# Substitutions at the interface of a minibinder and an ArsR/SmtB transcription factor

An arginine on the target's first helix offers a binder two kinds of chemistry at once: a charged tip for a salt bridge and an aliphatic stem for packing. The rest of the site is rich in leucine and isoleucine. The target is an ArsR/SmtB family transcription factor from Pseudomonadota, and its designed partner is a three-helix minibinder of 69 residues.

Target sequence: MAKAIAHPARIQIVRLLLSKPSCIGGEITSEVGLAQSTVSEHLRILKAAEIVIGEIEHPRVCYSLNREKLLPLLDLLQQIASSQVSLSARL

Starting binder: SPPNRILSQEEAIALLRERLKKSGVSEDKAEAFIALFDYLFEELAKKGVPITESQFDQIYRVMLKTFAG

A model of the two together, with the target as the first chain:
């Protein structure tokens, strides 16, 4: 059971980044309400998967979603959602 | 055409973990993919959009091709 559930903090970070059009930095910890070390670990994991991009704005790093890589996945999900709406209309 | 079973969130995540183990991606990458998928599944579920096994396969292939290849 525990193996089937994603880490809630990573979900919160992904959700936050999806809501922002630009690279964000220091506000991530305050927005998600987690310790900085916890946020940094989750961002490291998301960066390793190339889901998140870190940019150096010396002396800080800001983060954003890798939107170009996410587009094919988001497009597919939009198609899936559209098929469900069409199916529902037939009923 | 073959039956196309609807997956619960738990079933979809378990299947994703199994597939990612076979794919050979790192544990960190697998956990990140699971977090992304779980978020997207929740968003579709909020809109009342179920995911079939066939649609899961499509999502998995796109995710792997995009991020692991």
């Amino acid at each position: 059971m525990a193996k089937a559930i994603a880490h809630p903090a990573r979900i919160q970070i992904v959700r936050l980044l999806l809501s922002k059009p630009s690279c964000i930095g220091g506000e991530i910890t305050s927005e998600v309400g987690l310790a900085q070390s916890t946020v940094s670990e989750h961002l490291r994991i998301l960066k390793a998967a190339e889901i998140v991009i870190g940019e150096i704005e010396h002396p800080r790093v800001c983060y954003s979603l890798n939107r170009e890589k996410l587009l094919p996945l988001l497009d597919l999900l939009q198609q899936i959602a559209s098929s469900q709406v069409s199916l529902s209309a037939r009923l | 055409s073959p039956p196309n079973r609807i997956l619960s969130q738990e079933e979809a995540i378990a299947l994703l973990r199994e597939r990612l183990k076979k794919s050979g991606v790192s544990e960190d990458k697998a956990e990140a993919f699971i977090a992304l998928f779980d978020y997207l599944f929740e968003e579709l579920a909020k809109k009342g959009v179920p995911i079939t096994e066939s649609q899961f396969d499509q999502i998995y292939r796109v995710m792997l091709k995009t991020f692991a290849g």

Nothing here has been assayed; all structures and effects on binding are a model's predictions. Each variant is built on, and compared with, the best design so far, called the baseline.

## F33L+I34V+Q58R

F33L+I34V+Q58R leaves predicted binding about the same and is not kept. Binder F33 rests against target A49 and I51, whereas leucine only grazes I51. Valine at 34 preserves the contact with target A6, and arginine at 58 adds a hydrogen bond to target Q79. Gains and losses may cancel, or each may matter little.

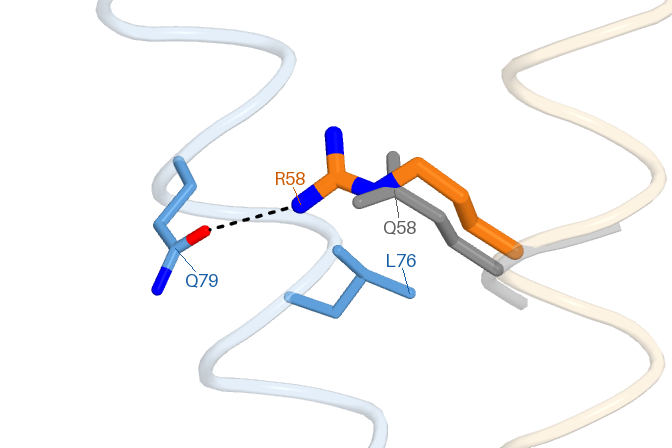
Q58R beside target L76 and Q79, with the old side chain in gray, the new one in orange and target residues in blue. The close-ups each come from a single predicted structure, whose polar contacts are dashed; some don't hold up in repeat predictions, and the text doesn't count them.

## A32V+F33Q+Q55A

A32V+F33Q+Q55A is predicted to weaken binding. On binder helix 2, valine at 32 exchanges target I45 for I51, and glutamine at 33 loses the phenylalanine's nonpolar contacts. Alanine at 55 still meets target I80. The salt bridge from binder D28 to target R44 also disappears, suggesting that this end of the helix sits less snugly.

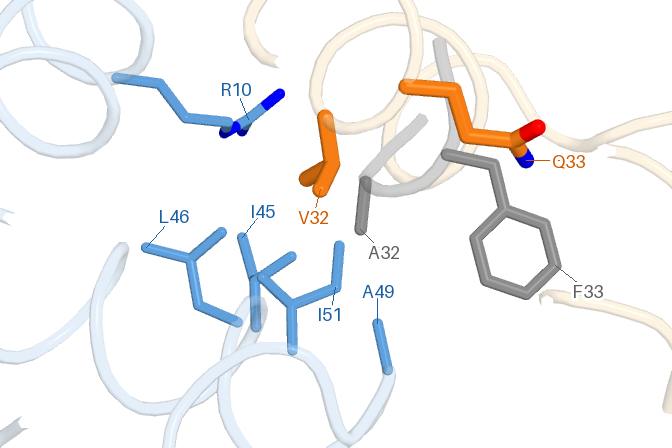
A32V+F33Q with target I45, L46, A49 and I51.

## A32I+A35L+F67Q

The predicted effect of A32I+A35L+F67Q is strongly negative. On helix 3, binder F67 lies against target E50, I51, K69 and L70, and glutamine holds none of these contacts. The enlarged residues at 32 and 35 find additional neighbours, but binder D28 loses target R44 and I45. Crowding along helix 2 may compound the loss of the ring.

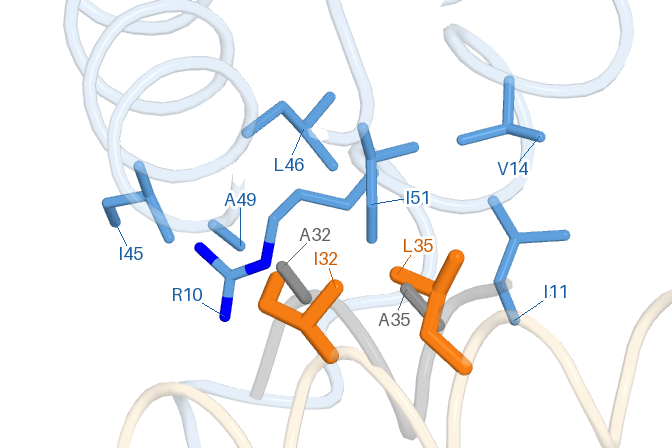
A32I+A35L among target R10, I11, L46, A49 and I51.

## A32I+V49D+F67I

A32I+V49D+F67I is predicted to destabilize the complex. In the binder's loop, V49 touches target I80, A81 and Q84, while aspartate, poorly suited to nonpolar surfaces, keeps only Q84. Isoleucine at 67 finds no stable partner despite being hydrophobic. Isoleucine at 32 trades target I45 for R10 and I51, and the binder shifts on the target.

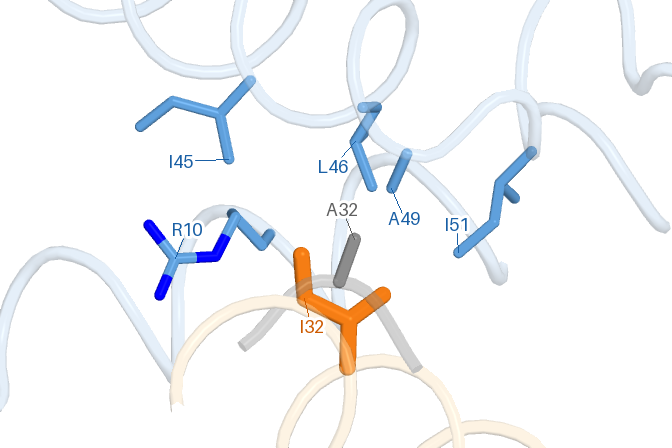
A32I with target R10, I45, L46 and I51.

## R17P+K29F+A35V

R17P+K29F+A35V is predicted to impair binding severely. Proline removes the hydrogen bond from binder R17 to the backbone of target K3 and may distort helix 1. Phenylalanine at 29 simply retains target A49. Valine at 35 reaches target V14 as well as R10, but its neighbours at 33, 34 and 36 each lose a contact, as if displaced by its bulk.

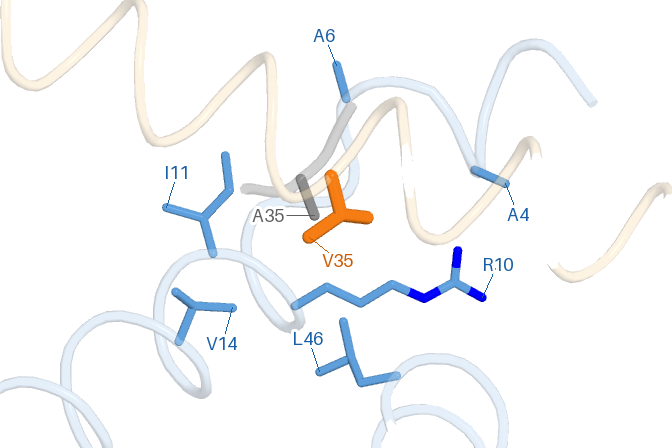
A35V near target A6, R10, I11 and V14.

## I34S+L36E+Y39H

For I34S+L36E+Y39H, the predicted effect is large and negative. The variant cannot be placed reliably on the target, so its contacts are unknown. In the baseline, binder I34 meets target A6, binder L36 sits among target I51, L70 and L73, and binder Y39 lies along target R15 and L18. All three become more polar, and burying a charge at 36 is a plausible cost.

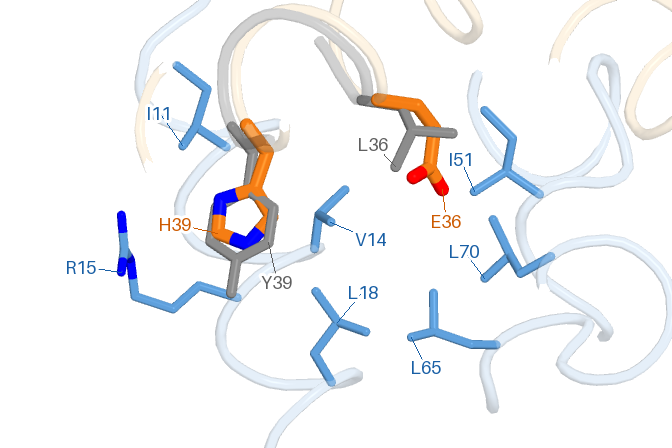
L36E+Y39H laid onto the baseline's pose, with target R15, L18, I51 and L70.

## D38Q+L40M+T66Q

D38Q+L40M+T66Q is predicted to strengthen binding and becomes the baseline. Glutamine at 38, longer than aspartate and able to donate hydrogen bonds, keeps target I11, adds I5 and bonds to the backbone of A6. Methionine at 40 preserves the leucine's contacts with target L73 and L77, while glutamine at 66 touches target P72 in addition to K69. Binder L44 also gains target L77 and I80. No single substitution can be given the credit.

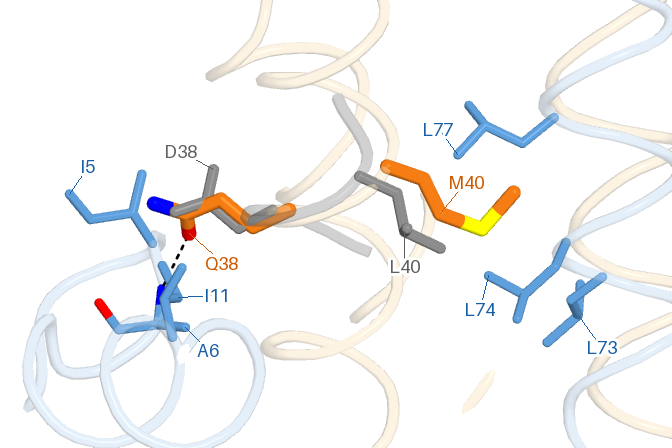
D38Q+L40M with target I5, A6, I11, L73 and L77.

## L36I+Q55D+V62T

The predicted effect of L36I+Q55D+V62T is neutral, and the baseline stays. Isoleucine at 36 remains in hydrophobic surroundings, exchanging target L73 for V14. Aspartate at 55 loses a hydrogen bond to target Q84, and threonine at 62 loses target L76. These helix 3 contacts appear dispensable, unless the isoleucine compensates for them.

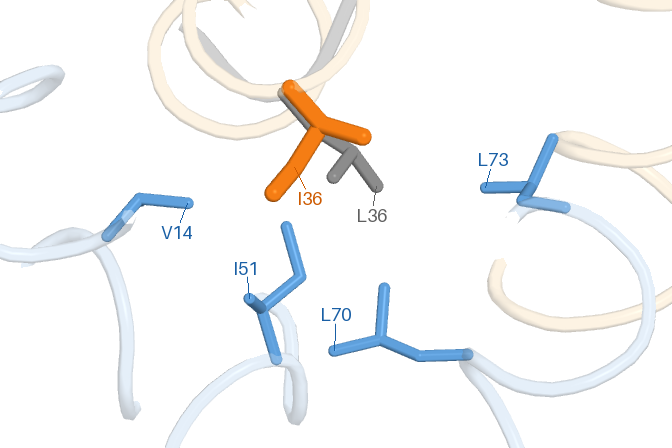
L36I among target V14, I51, L70 and L73.

## E31D+Q38D+L44A

E31D+Q38D+L44A is predicted to weaken binding. Each substitution shortens a side chain on helix 2. Aspartate at 31 loses the salt bridge to target R10, and aspartate at 38 loses the bond to the backbone of target A6. Where binder L44 covers target L77, I80 and A81, alanine only brushes L77. Reduced reach is a likely cause, though the shares cannot be separated.

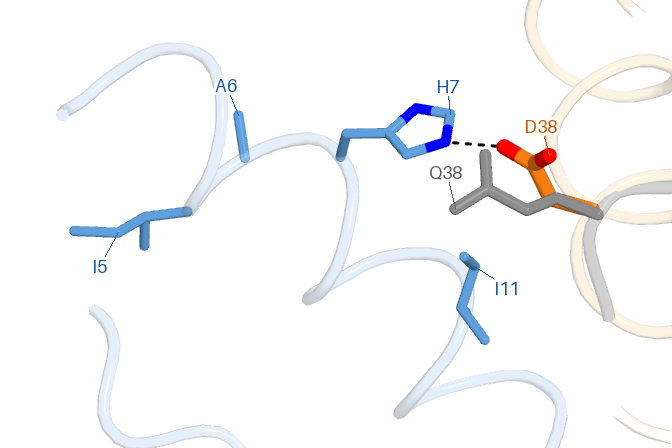
Q38D beside target I5, A6, H7 and I11.

## A32L+E43K+F67W

A32L+E43K+F67W is predicted to destabilize the complex greatly. Leucine at 32 leaves target I45 and L46 for I51, and the charge reversal at 43 removes a salt bridge to target R15. Tryptophan at 67 keeps most of the phenylalanine's partners but loses target E50. A larger residue at 32 again accompanies a poorer prediction, which suggests limited room there.

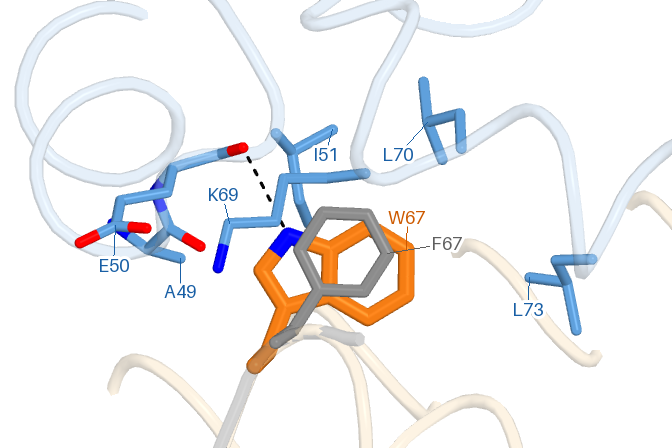
F67W with target E50, I51, K69, L70 and L73.

## A32G+F33L+L36I

A32G+F33L+L36I is predicted to improve binding, and all three substitutions are carried forward. Glycine at 32 and leucine at 33 touch the target only lightly, while isoleucine at 36 keeps target I51, L70 and L73. These local contacts do not explain the gain. Less bulk may let the binder settle better, since binder Q38 gains packing with target A6, binder E43 reaches target L77, and the backbone of binder Q66 bonds to target K69. F33L and L36I each appear in earlier neutral variants, which points toward the glycine without isolating it.

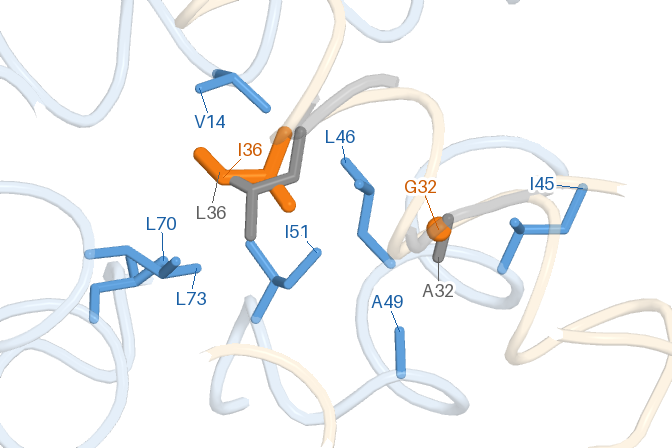
A32G+L36I with target I45, L46, I51, L70 and L73.

## A35Y+M40F+Q55Y

With A35Y+M40F+Q55Y, the predicted effect is negative. Tyrosine at 35 goes well beyond alanine's contact with target R10, hydrogen bonding to R10 and H42 and touching I45 and L46. The rings at 40 and 55 gain no partners. Meanwhile, binder R17 and Q38 lose their bonds to the target backbone at A4 and A6, so the new contacts may come at the expense of the overall fit.

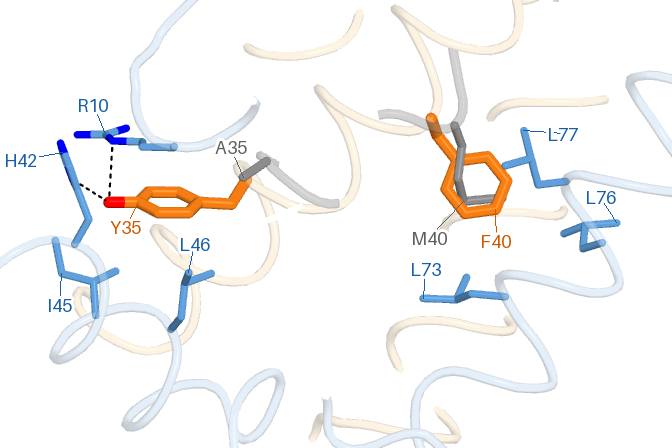
A35Y+M40F with target R10, H42, I45, L46, L73 and L77.

## I13V+I34V+V62T

I13V+I34V+V62T makes little difference to predicted binding and is not adopted. Valine at 13 still meets target A4 and I5, position 34 remains marginal, and threonine at 62 again gives up target L76 while holding P72 and L73. These positions seem to tolerate modest changes.

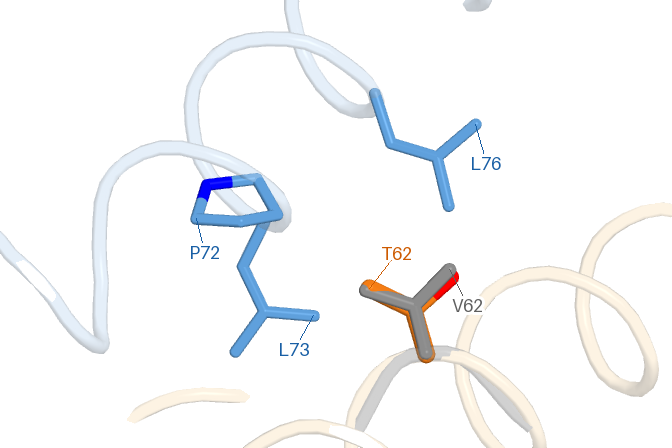
V62T beside target P72, L73 and L76.

## E31R+K46R+F67H

E31R+K46R+F67H is predicted neither to strengthen nor to weaken binding appreciably, so the baseline stands. Arginine at 31 replaces the salt bridge to target R10 with a close pairing of like charges, but gains target I45. Arginine at 46 avoids the lysine's similar approach to target R15. Histidine at 67 keeps a ring against target K69 and L70 and bonds to the target backbone at A49 and K69, perhaps offsetting its reduced packing.

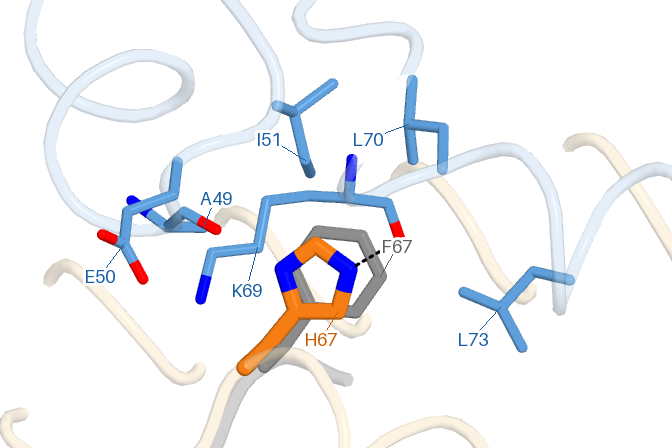
F67H with target A49, I51, K69 and L70.

## I36M+Y39K+M40V

I36M+Y39K+M40V is predicted to weaken binding sharply. Both methionine at 36 and valine at 40 lose target L73. Lysine at 39 keeps the tyrosine's neighbours but brings a positive charge beside target R15, whose salt bridge with binder E43 disappears. Poorer hydrophobic packing and charge repulsion may both contribute.

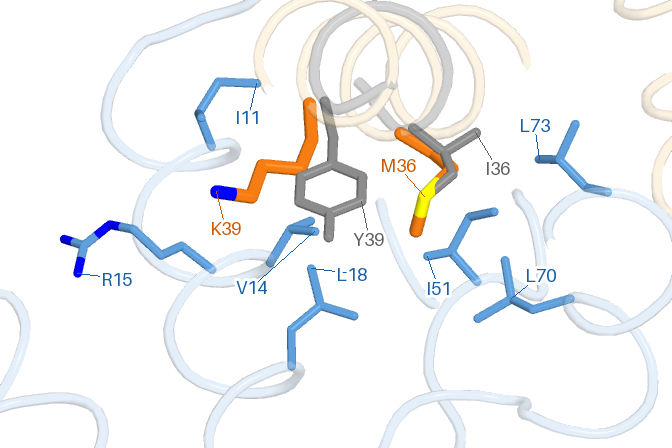
I36M+Y39K with target V14, R15, L18, I51, L70 and L73.

## I34V+Q38E+E53R

Predicted binding is essentially unchanged by I34V+Q38E+E53R, which is not retained. Neither valine at 34 nor arginine at 53 has a lasting target contact. Glutamate at 38 keeps target I11 but loses the bond to the backbone of A6. That bond therefore seems inessential, and side-chain length may matter more at this position.

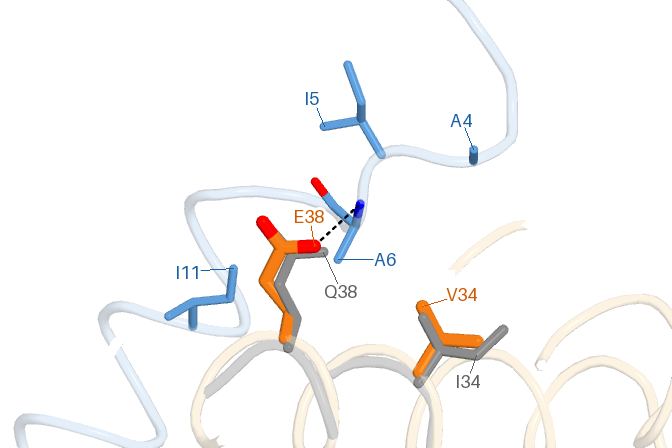
I34V+Q38E near target A4, I5, A6 and I11.

## L33M+E43Q+F67Y

L33M+E43Q+F67Y is predicted to impair binding. Methionine at 33 is as peripheral as leucine. Glutamine at 43 keeps target L77 but lacks the charge for a salt bridge with R15. Tyrosine at 67 gains target A49 and a bond to the backbone of K69, yet loses L70. Either loss could account for the result.

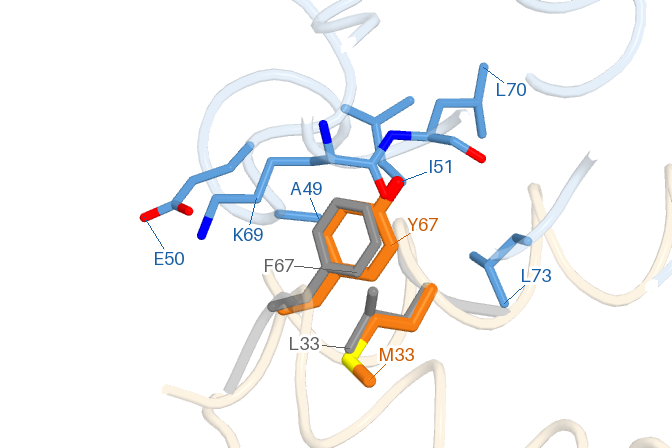
L33M+F67Y with target A49, I51, K69, L70 and L73.

## The design with A32G+F33L+L36I+D38Q+L40M+T66Q

The best design overall combines D38Q+L40M+T66Q with A32G+F33L+L36I. It is predicted to bind far better than the starting binder, and its interface is modelled with confidence.

Final binder: SPPNRILSQEEAIALLRERLKKSGVSEDKAEGLIAIFQYMFEELAKKGVPITESQFDQIYRVMLKQFAG

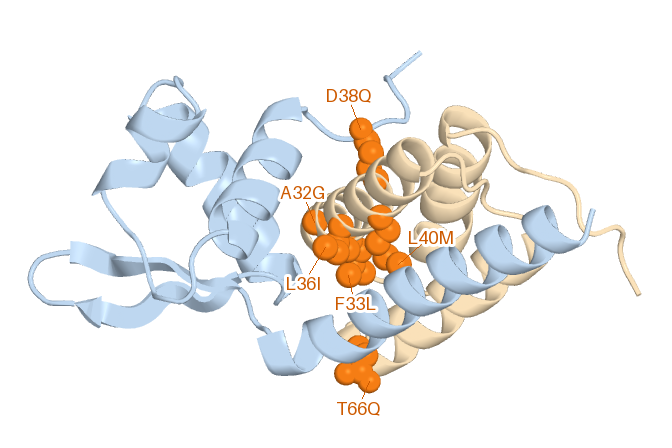
The final complex, with the target in pale blue, the binder in pale orange and side chains that differ from the start as orange spheres.

## What the target wants from a binder

Because the substitutions come in groups, preferences at single positions are inferences. The predictions favor a hydrophobic centre on binder helix 2: isoleucine or leucine at 36 against target I51, L70 and L73, methionine at 40 against target L73 and L77, and leucine at 44 against target L77, I80 and A81. Helix 3 extends this surface through positions 59, 62, 63 and 67. At 67, phenylalanine or histidine is tolerated, whereas glutamine, isoleucine and larger rings occur only in poorer variants.

Around target R15, the predictions favor tyrosine at binder position 39 and glutamate at 43, with binder E42 supplying another salt bridge. Glutamine or glutamate suits position 38, near target I11. Binder positions 13, 34 and 62 accept conservative changes.

The predictions argue against a charge at 36, a positive charge at 39 or 43, and shorter side chains at 40 or 44. Most consistently, they favor small residues where helix 2 passes target R10, I45 and L46: glycine or alanine at 32, and alanine at 35. Every variant with a larger residue at either position is predicted to bind more weakly, even when that residue makes new contacts.